# A nanobody against the helix and strand surface of Cas2

A phenylalanine stands out from a helix at this site, an aromatic ring amid many lysines and arginines. The target is the CRISPR-associated endoribonuclease Cas2 from a Thermoprotei archaeon, and the binder is a nanobody (VHH). Every structure here is a model, and every outcome reflects a predicted interface score, not a measured affinity.

Target sequence: MRVVVVYDISNDNKRFKLASELKRLGLSRIQRSAFTGMLDSSRLRDLYRICERYASDSRDIIHTFVLCGYDWSRRRAFGTYERRVVENVVLV

Starting nanobody: QVQLQESGGGLVQAGGSLRLSCAASGTRFSRNDFGWYRQAPGKEREFVAAIEYNGIPGYADSVKGRFTISRDNAKNTVYLQMNSLKPEDTAVYYCAVEVFDSSRFVYTDYWGQGTQVTVSS

Folding the sequences together gives this model.
């Protein structure tokens, strides 16, 4: 299952630790406070446990989206020269 | 090719200090976020500290107040100053860098080979 995780975590230490946990699950960062990757049912359950643990403060919020392959394939990304404007034409 | 080389590890008595260095090459150092991680025998690798490209640092609770991460863009080097060391800080310390992969539009992590830190009681 393709997942996208986005978050707003105010505490810097907590935010860096969350990013480390998401990487441990096999997710890749796509931008500040956003990760994506392919998870099976077991690792998706682990993701939900992590999200519950890290969204314990009243100002913290985490959203997860489960996408089908078609919705993911229509993704578009835009950025500066460093991040290069990428049209996700799905030629790959 | 991204390469990271840690140095500065060694044996130290409890209460002592060490400074680790991570020399980076093959990437645009000033544009990258760096991190320190550690792995003790029989345990999973754990987050220690990170520093963003703009210098904002973050720390694991277990090291906060004792460790300081810093960067020197002129020397392409990241440092971890470790003070008030405890036996539980004994681990292999790894440097890591997040590098943007423009073809996949995601960040990829690259890792150093690690440096051993041993804190005797």
């Amino acid at each position: 299952m393709r997942v996208v995780v986005v978050y707003d975590i105010s505490n810097d230490n907590k935010r860096f630790k969350l990013a480390s946990e998401l990487k441990r699950l096999g997710l890749s960062r796509i931008q500040r406070s956003a990760f994506t990757g392919m998870l099976d049912s077991s690792r998706l359950r682990d993701l939900y446990r992590i999200c519950e643990r890290y969204a314990s403060d009243s100002r913290d919020i985490i959203h997860t989206f489960v996408l089908c392959g078609y919705d993911w394939s229509r993704r578009r990304a835009f950025g500066t020269y460093e991040r290069r404007v990428v049209e996700n034409v799905v030629l790959v | 090719q991204v390469q990271l080389q840690e140095s500065g590890g060694g044996l130290v008595q409890a209460g002592g200090s060490l400074r680790l260095s991570c020399a980076a090459s093959g990437t645009r150092f000033s544009r990258n976020d760096f991190g320190w991680y550690r792995q003790a025998p029989g345990k999973e690798r754990e987050f220690v500290a990170a520093i963003e490209y703009n210098g904002i640092p973050g720390y694991a609770d277990s090291v906060k107040g004792r460790f300081t991460i810093s960067r020197d863009n002129a020397k392409n080097t990241v440092y971890l100053q470790m003070n008030s060391l405890k036996p539980e800080d004994t681990a292999v310390y790894y440097c890591a860098v997040e590098v943007f992969d423009s073809s996949r539009f995601v960040y990829t992590d690259y890792w150093g080979q690690g440096t051993q830190v041993t804190v005797s009681s």

Numbering is sequential along each chain and follows no antibody scheme. The phenylalanine is target F16. In the starting model, the nanobody's framework and CDR2 cover its helix, CDR3 lies along the target strand spanning S28 to I30, and CDR1 reaches target E82. Each step makes one or two substitutions in the working design, the best nanobody so far, and is compared with it.

## The helical face

Step 1 is A50→D, at a CDR2 alanine that packs against target F16. The variant is inferior by the score and is dropped. The aspartate makes no stable contact and the nanobody shifts. Its Y37 and Y59 find new contacts, but F47 leaves target K17 and S20, and E52 no longer packs on F16. A carboxylate probably fits poorly against the nonpolar ring, even on so basic a surface.

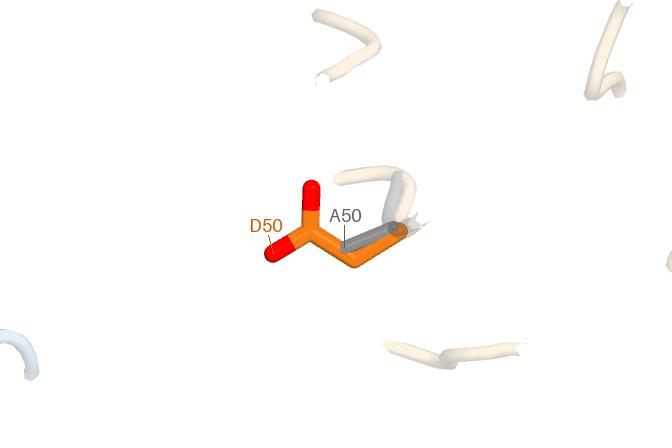
A50→D, with the old binder laid onto the new pose, the old side chain gray and the new one orange; target residues, blue in close-ups, are too distant to be drawn here. Throughout, dashed lines are the polar contacts of just the one model drawn; a bond that most other predictions lack is treated as absent in the text.

Step 2 combines I56→M/S103→D. I56 in CDR2 only grazes target D12 and F16, and S103 in CDR3 has no lasting contact. Computed binding is essentially unchanged, so the working design stays. Neither new side chain engages the target steadily, which suggests that little is at stake in either exchange.

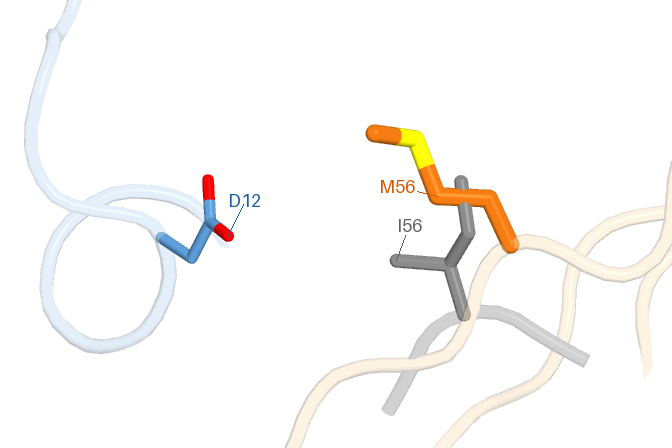
I56→M, shown with target D12.

Step 3, D109→F, replaces a CDR3 aspartate that packs against target K23 and forms a salt bridge with it. The substitution is predicted to impair binding and is not kept. Phenylalanine still lies against the lysine but cannot pair with its charge, and the nanobody's E98 stops packing there too. The lost ion pair is the likely cost.

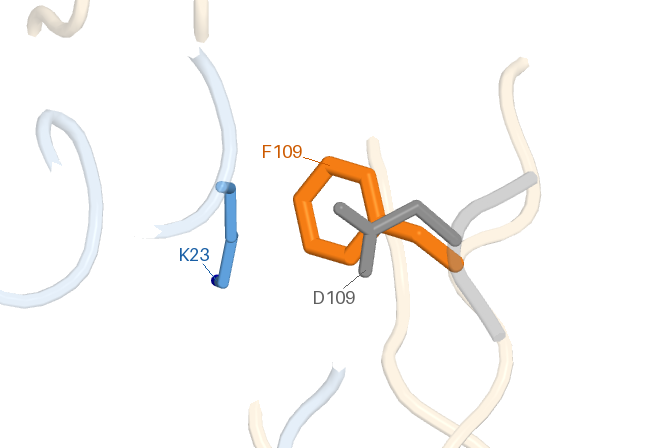
D109→F, shown with target K23.

## CDR3, the strand and the neighboring loop

Step 4 makes I56→T/F105→L. I56 brushes target D12 and F16, while F105 in CDR3 rests on target A77. The pair comes out ahead in the prediction and enters the working design. T56 remains as peripheral as the isoleucine, whereas L105 packs against target R75 and R84. Leucine may fit well along the aliphatic stems of these arginines, although the paired test cannot assign the credit.

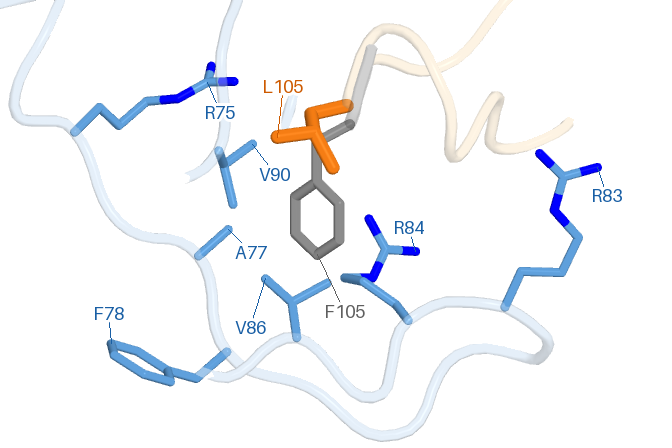
F105→L, shown with target residues including R75, A77 and R84.

Step 5 is F100→W, at a CDR3 residue that packs on target R84. Computed binding goes up, and the tryptophan is carried forward. It packs against target I30 instead. The larger ring plausibly covers more of this hydrophobic strand residue, which the nanobody's V106 and Y107 also contact.

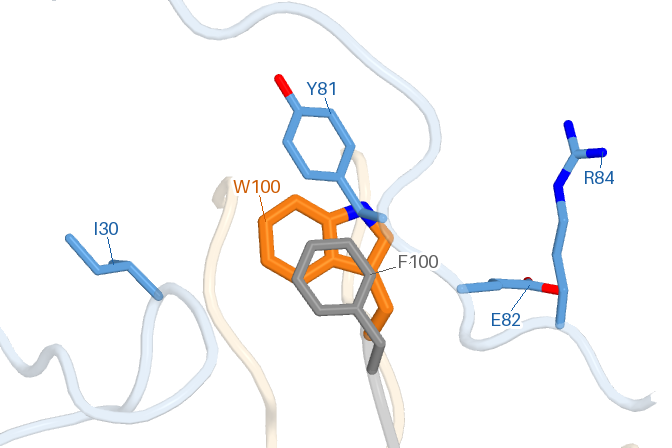
F100→W, shown with target I30, Y81, E82 and R84.

Step 6 introduces R104→Y/Y107→I in CDR3. R104 skims target S28 and R75. Y107 packs on target R29 and I30 and shares a main-chain hydrogen bond with R29. The variant comes out behind in the prediction and is set aside. Y104 remains marginal, and I107 keeps the hydrogen bond but trades I30 for target Y81. W100 also loses I30, and D109 stops packing on target K23. Poorer coverage of the strand may be responsible.

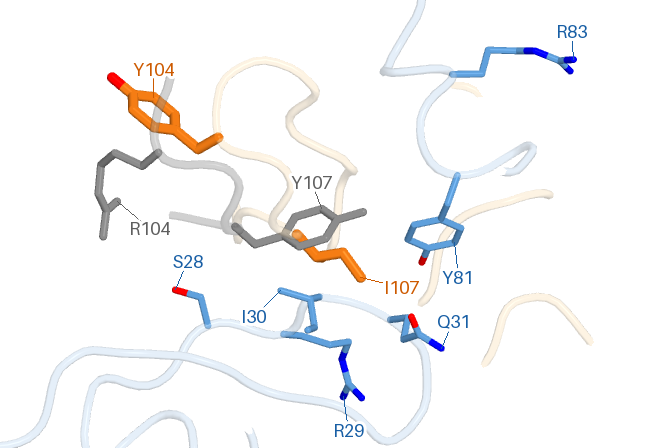
Y107→I and R104→Y, shown with target residues including S28, R29, I30 and Y81.

In step 7, A50→F/R104→I changes the alanine against target F16 and the arginine that lightly touches target S28 and R75. The combination is predicted to diminish binding and is discarded. F50 still packs on F16, and I104 gains a backbone hydrogen bond to R75, so the contacts do not explain the decline. Crowding at position 50 is possible but untested on its own.

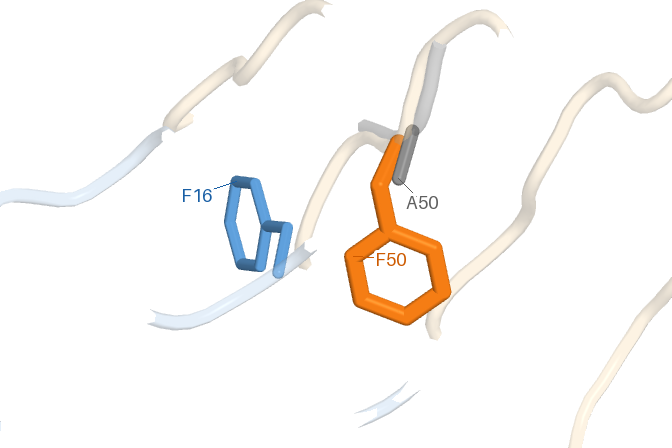
A50→F, shown with target F16.

Step 8, R104→K/Y107→K, again replaces the peripheral arginine and the tyrosine lying on target R29 and I30. Computed binding goes down, and the working design stands. K104 only grazes target R75. K107 retains the main-chain bond but exchanges I30 for target Y81, while the nanobody's D61 gains a salt bridge to target K17. Lysine may be a poor substitute for a ring here, especially beside the positive R29.

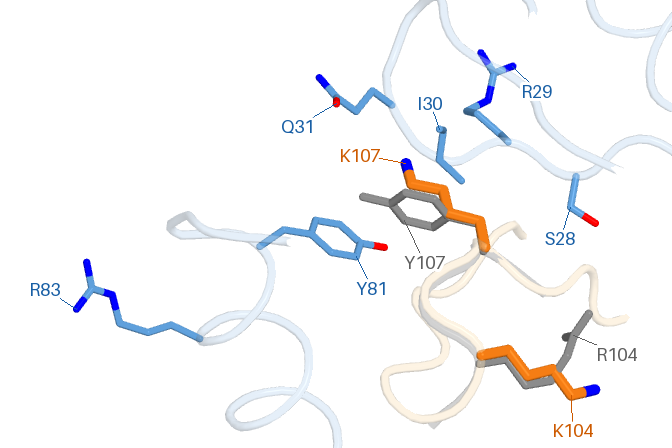
Y107→K and R104→K, shown with target residues including R29, I30 and Y81.

## CDR2 at the edge of the helix

Step 9 makes T56→I/P57→T, restoring the original isoleucine and replacing the adjacent proline. Both outgoing residues lightly touch target D12 and F16, and P57 also brushes N13. The result is superior by the score and becomes the working design. I56 now packs on F16, which it only grazed at the start, while T57 stays peripheral. Removing the proline may let the loop bring isoleucine against the ring, though the two effects are not separated.

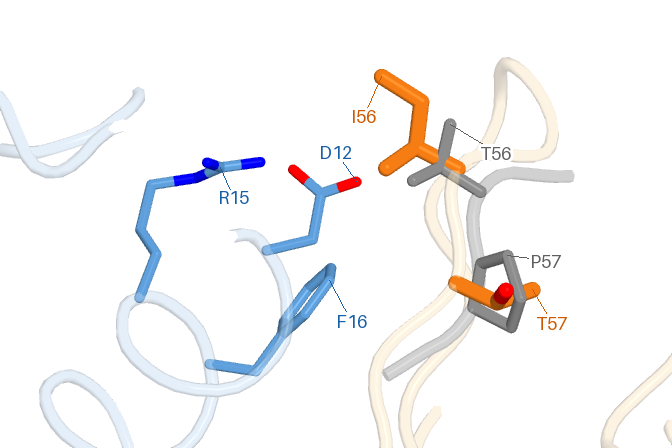
T56→I and P57→T, shown with target D12, R15 and F16.

Step 10 pairs G58→A/W100→G. G58 in CDR2 has only glancing contact with target N13 and F16, and W100 packs on target I30. Computed binding goes down sharply, and both substitutions are rejected. A58 packs on N13 and F16, and L105 gains a backbone hydrogen bond to target Y81, but G100 merely skims target Y81 and E82. F47 and I56 lose F16, and E98 stops packing on target K23. Removing the large ring probably matters, as step 5 suggests, but the alanine may also disturb the fit at F16.

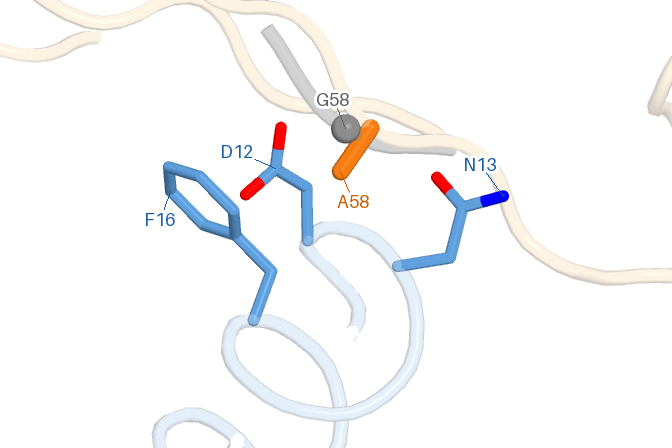
G58→A, shown with target D12, N13 and F16.

## The arginines of the strand and loop

Step 11 is R28→I in CDR1. This arginine paired with target E82 in the starting model but has no stable contact in the working design. The score is about level, and the substitution is not adopted. Isoleucine is likewise unengaged, and the nanobody's Y53 comes off target R83 at no evident cost.

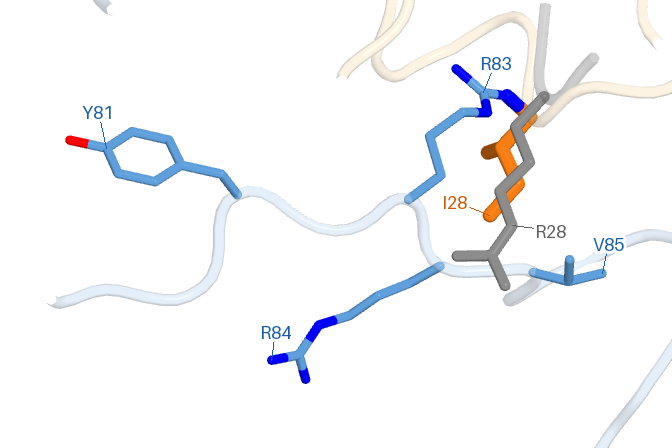
R28→I, shown with target Y81, R83, R84 and V85.

Step 12 makes E98→Y/Y107→E. E98 in CDR3 packs against target K23 and R29 and forms salt bridges with both. Y107 holds R29 and I30 and by now also packs on and hydrogen-bonds to target R83. The variant comes out far behind in the prediction and is dropped. Y98 only packs on K23. E107 keeps the main-chain bond and forms a salt bridge with R29, but gives up I30 and R83, and the nanobody's R31 leaves target E82. The relocated charge apparently cannot make up for the lost ion pairs and aromatic packing.

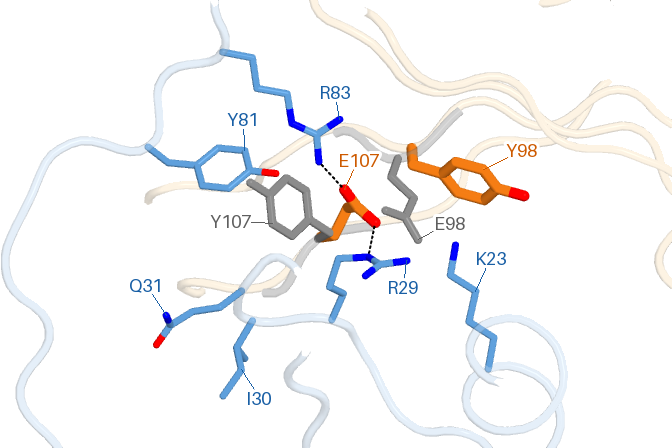
Y107→E and E98→Y, shown with target residues including K23, R29, I30 and R83.

Step 13, T57→I, changes a CDR2 residue in slight contact with target D12, N13 and F16. Predicted binding holds steady, and threonine stays. Isoleucine is just as peripheral. Elsewhere, the nanobody's D33 loses a salt bridge to target R83, and Y53 and Y107 stop packing on that arginine, suggesting that these contacts contribute little.

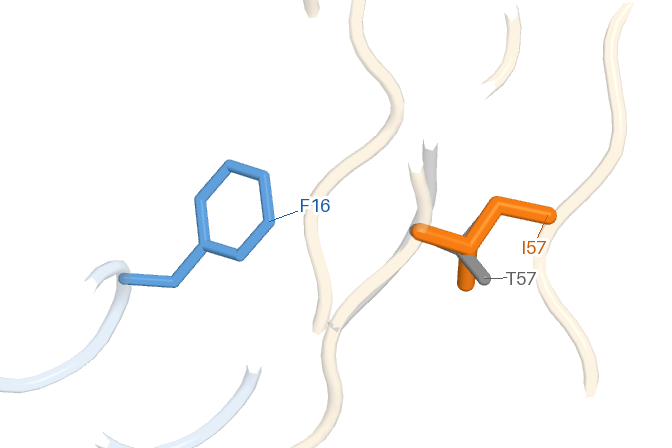
T57→I, shown with target F16.

Step 14 combines R31→N/Y107→I. R31 in CDR1 packs on target E82, and Y107 contacts target R29, I30 and R83. The pair is predicted to impair binding and is not retained. N31 has no steady partner, while I107 keeps R29 and I30 but loses R83. Packing also lapses between W100 and target I30, E98 and target K23, and F47 and target K17. Either substitution could underlie this wider loosening.

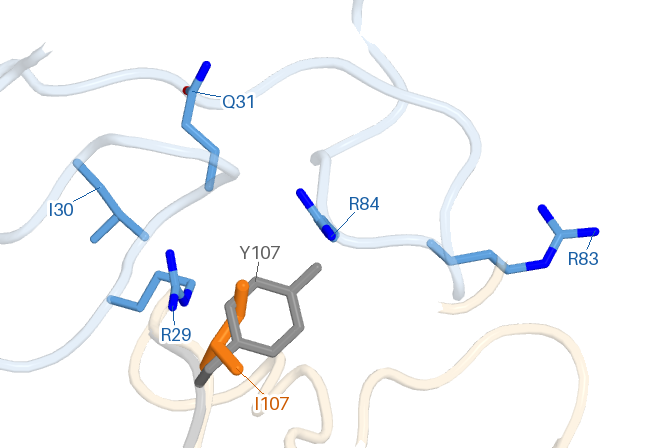
Y107→I, shown with target R29, I30, Q31, R83 and R84.

Step 15, D33→E/E98→D, lengthens a CDR1 acid paired with target R83 and shortens the CDR3 acid paired with target K23 and R29. Computed binding hardly moves, leaving the working design as it is. D98 bridges only to R29, while E33 packs on target F16 and also pairs with R29. Y53 and Y107 stop packing on R83. The new contacts may offset the lost ones, with negative charge still gathered around R29.

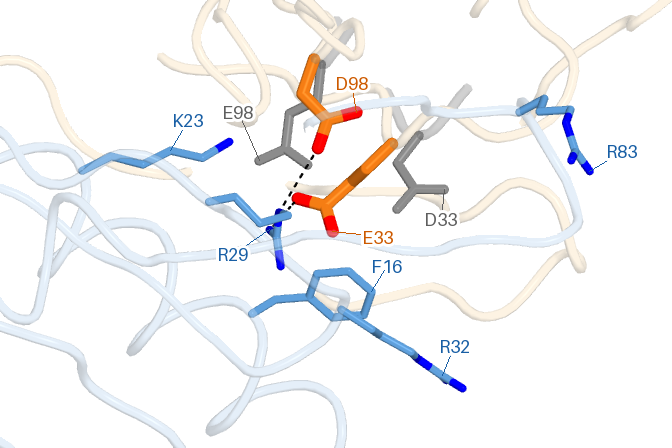
E98→D and D33→E, shown with target F16, K23, R29, R32 and R83.

Step 16 tests Y107→I alone, removing the ring that contacts target R29, I30 and R83. The variant is inferior by the score, so tyrosine remains. Isoleucine keeps the main-chain bond and packs on target R29 and Y81, but loses I30 and R83. R31 leaves target E82, E98 stops packing on target K23, and W100 loses I30, as in both earlier I107 variants. The tyrosine therefore seems to support neighboring contacts as well as its own.

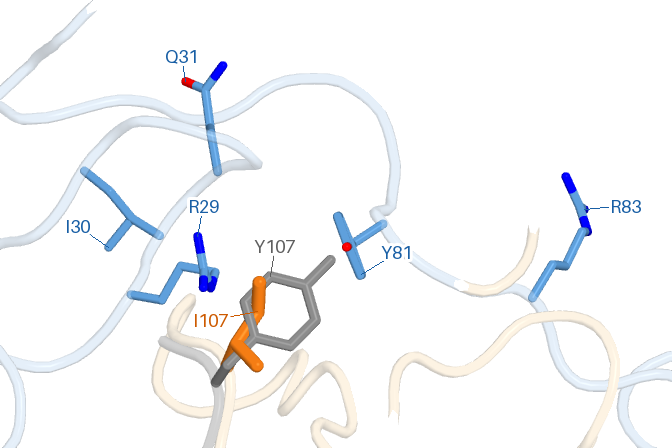
Y107→I, shown with target R29, I30, Q31, Y81 and R83.

## The interface as a whole

The best design is the one reached in step 9, which differs from the start by P57→T/F100→W/F105→L. It is far superior to the starting nanobody by the score, and its interface is modelled with confidence.

Final nanobody: QVQLQESGGGLVQAGGSLRLSCAASGTRFSRNDFGWYRQAPGKEREFVAAIEYNGITGYADSVKGRFTISRDNAKNTVYLQMNSLKPEDTAVYYCAVEVWDSSRLVYTDYWGQGTQVTVSS

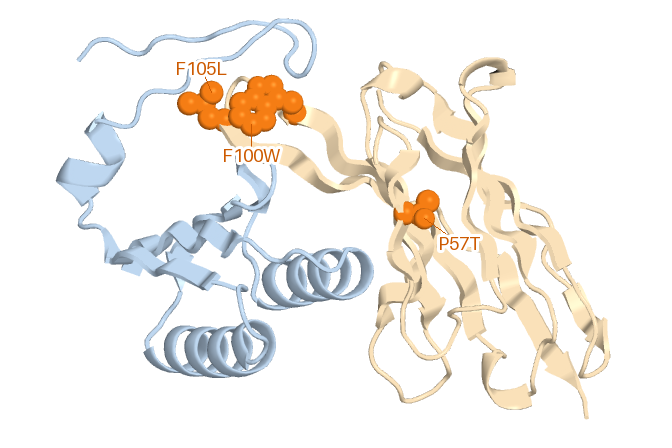
The final complex, with the target pale blue, the nanobody pale orange and the side chains that differ from the start as orange spheres.

The predictions favor close packing around two hydrophobic target residues. F16 is enclosed by the nanobody's F47, A50, E52 and I56, with a small nonpolar side chain preferred at 50. I30 is covered by W100, V106 and Y107. Tryptophan outperforms phenylalanine at 100, and every variant lacking the tyrosine at 107 falls behind despite keeping the main-chain bond to target R29. L105, against target R75 and A77, is also part of the favored design, although it is never tested alone.

The predictions also favor acids facing the basic residues, notably E98 and D109 at target K23 and R29. The salt bridges from E44 to target R24 and from E52 to target R32 fit this pattern but are not probed directly. Nanobody positions 28 and 103 appear tolerant, as does 57 between threonine and isoleucine, and contacts with target R83 seem dispensable. The changes to avoid are an acid at 50, an aromatic in place of the acid at 109 or probably at 98, and the loss of the large rings at 100 and 107.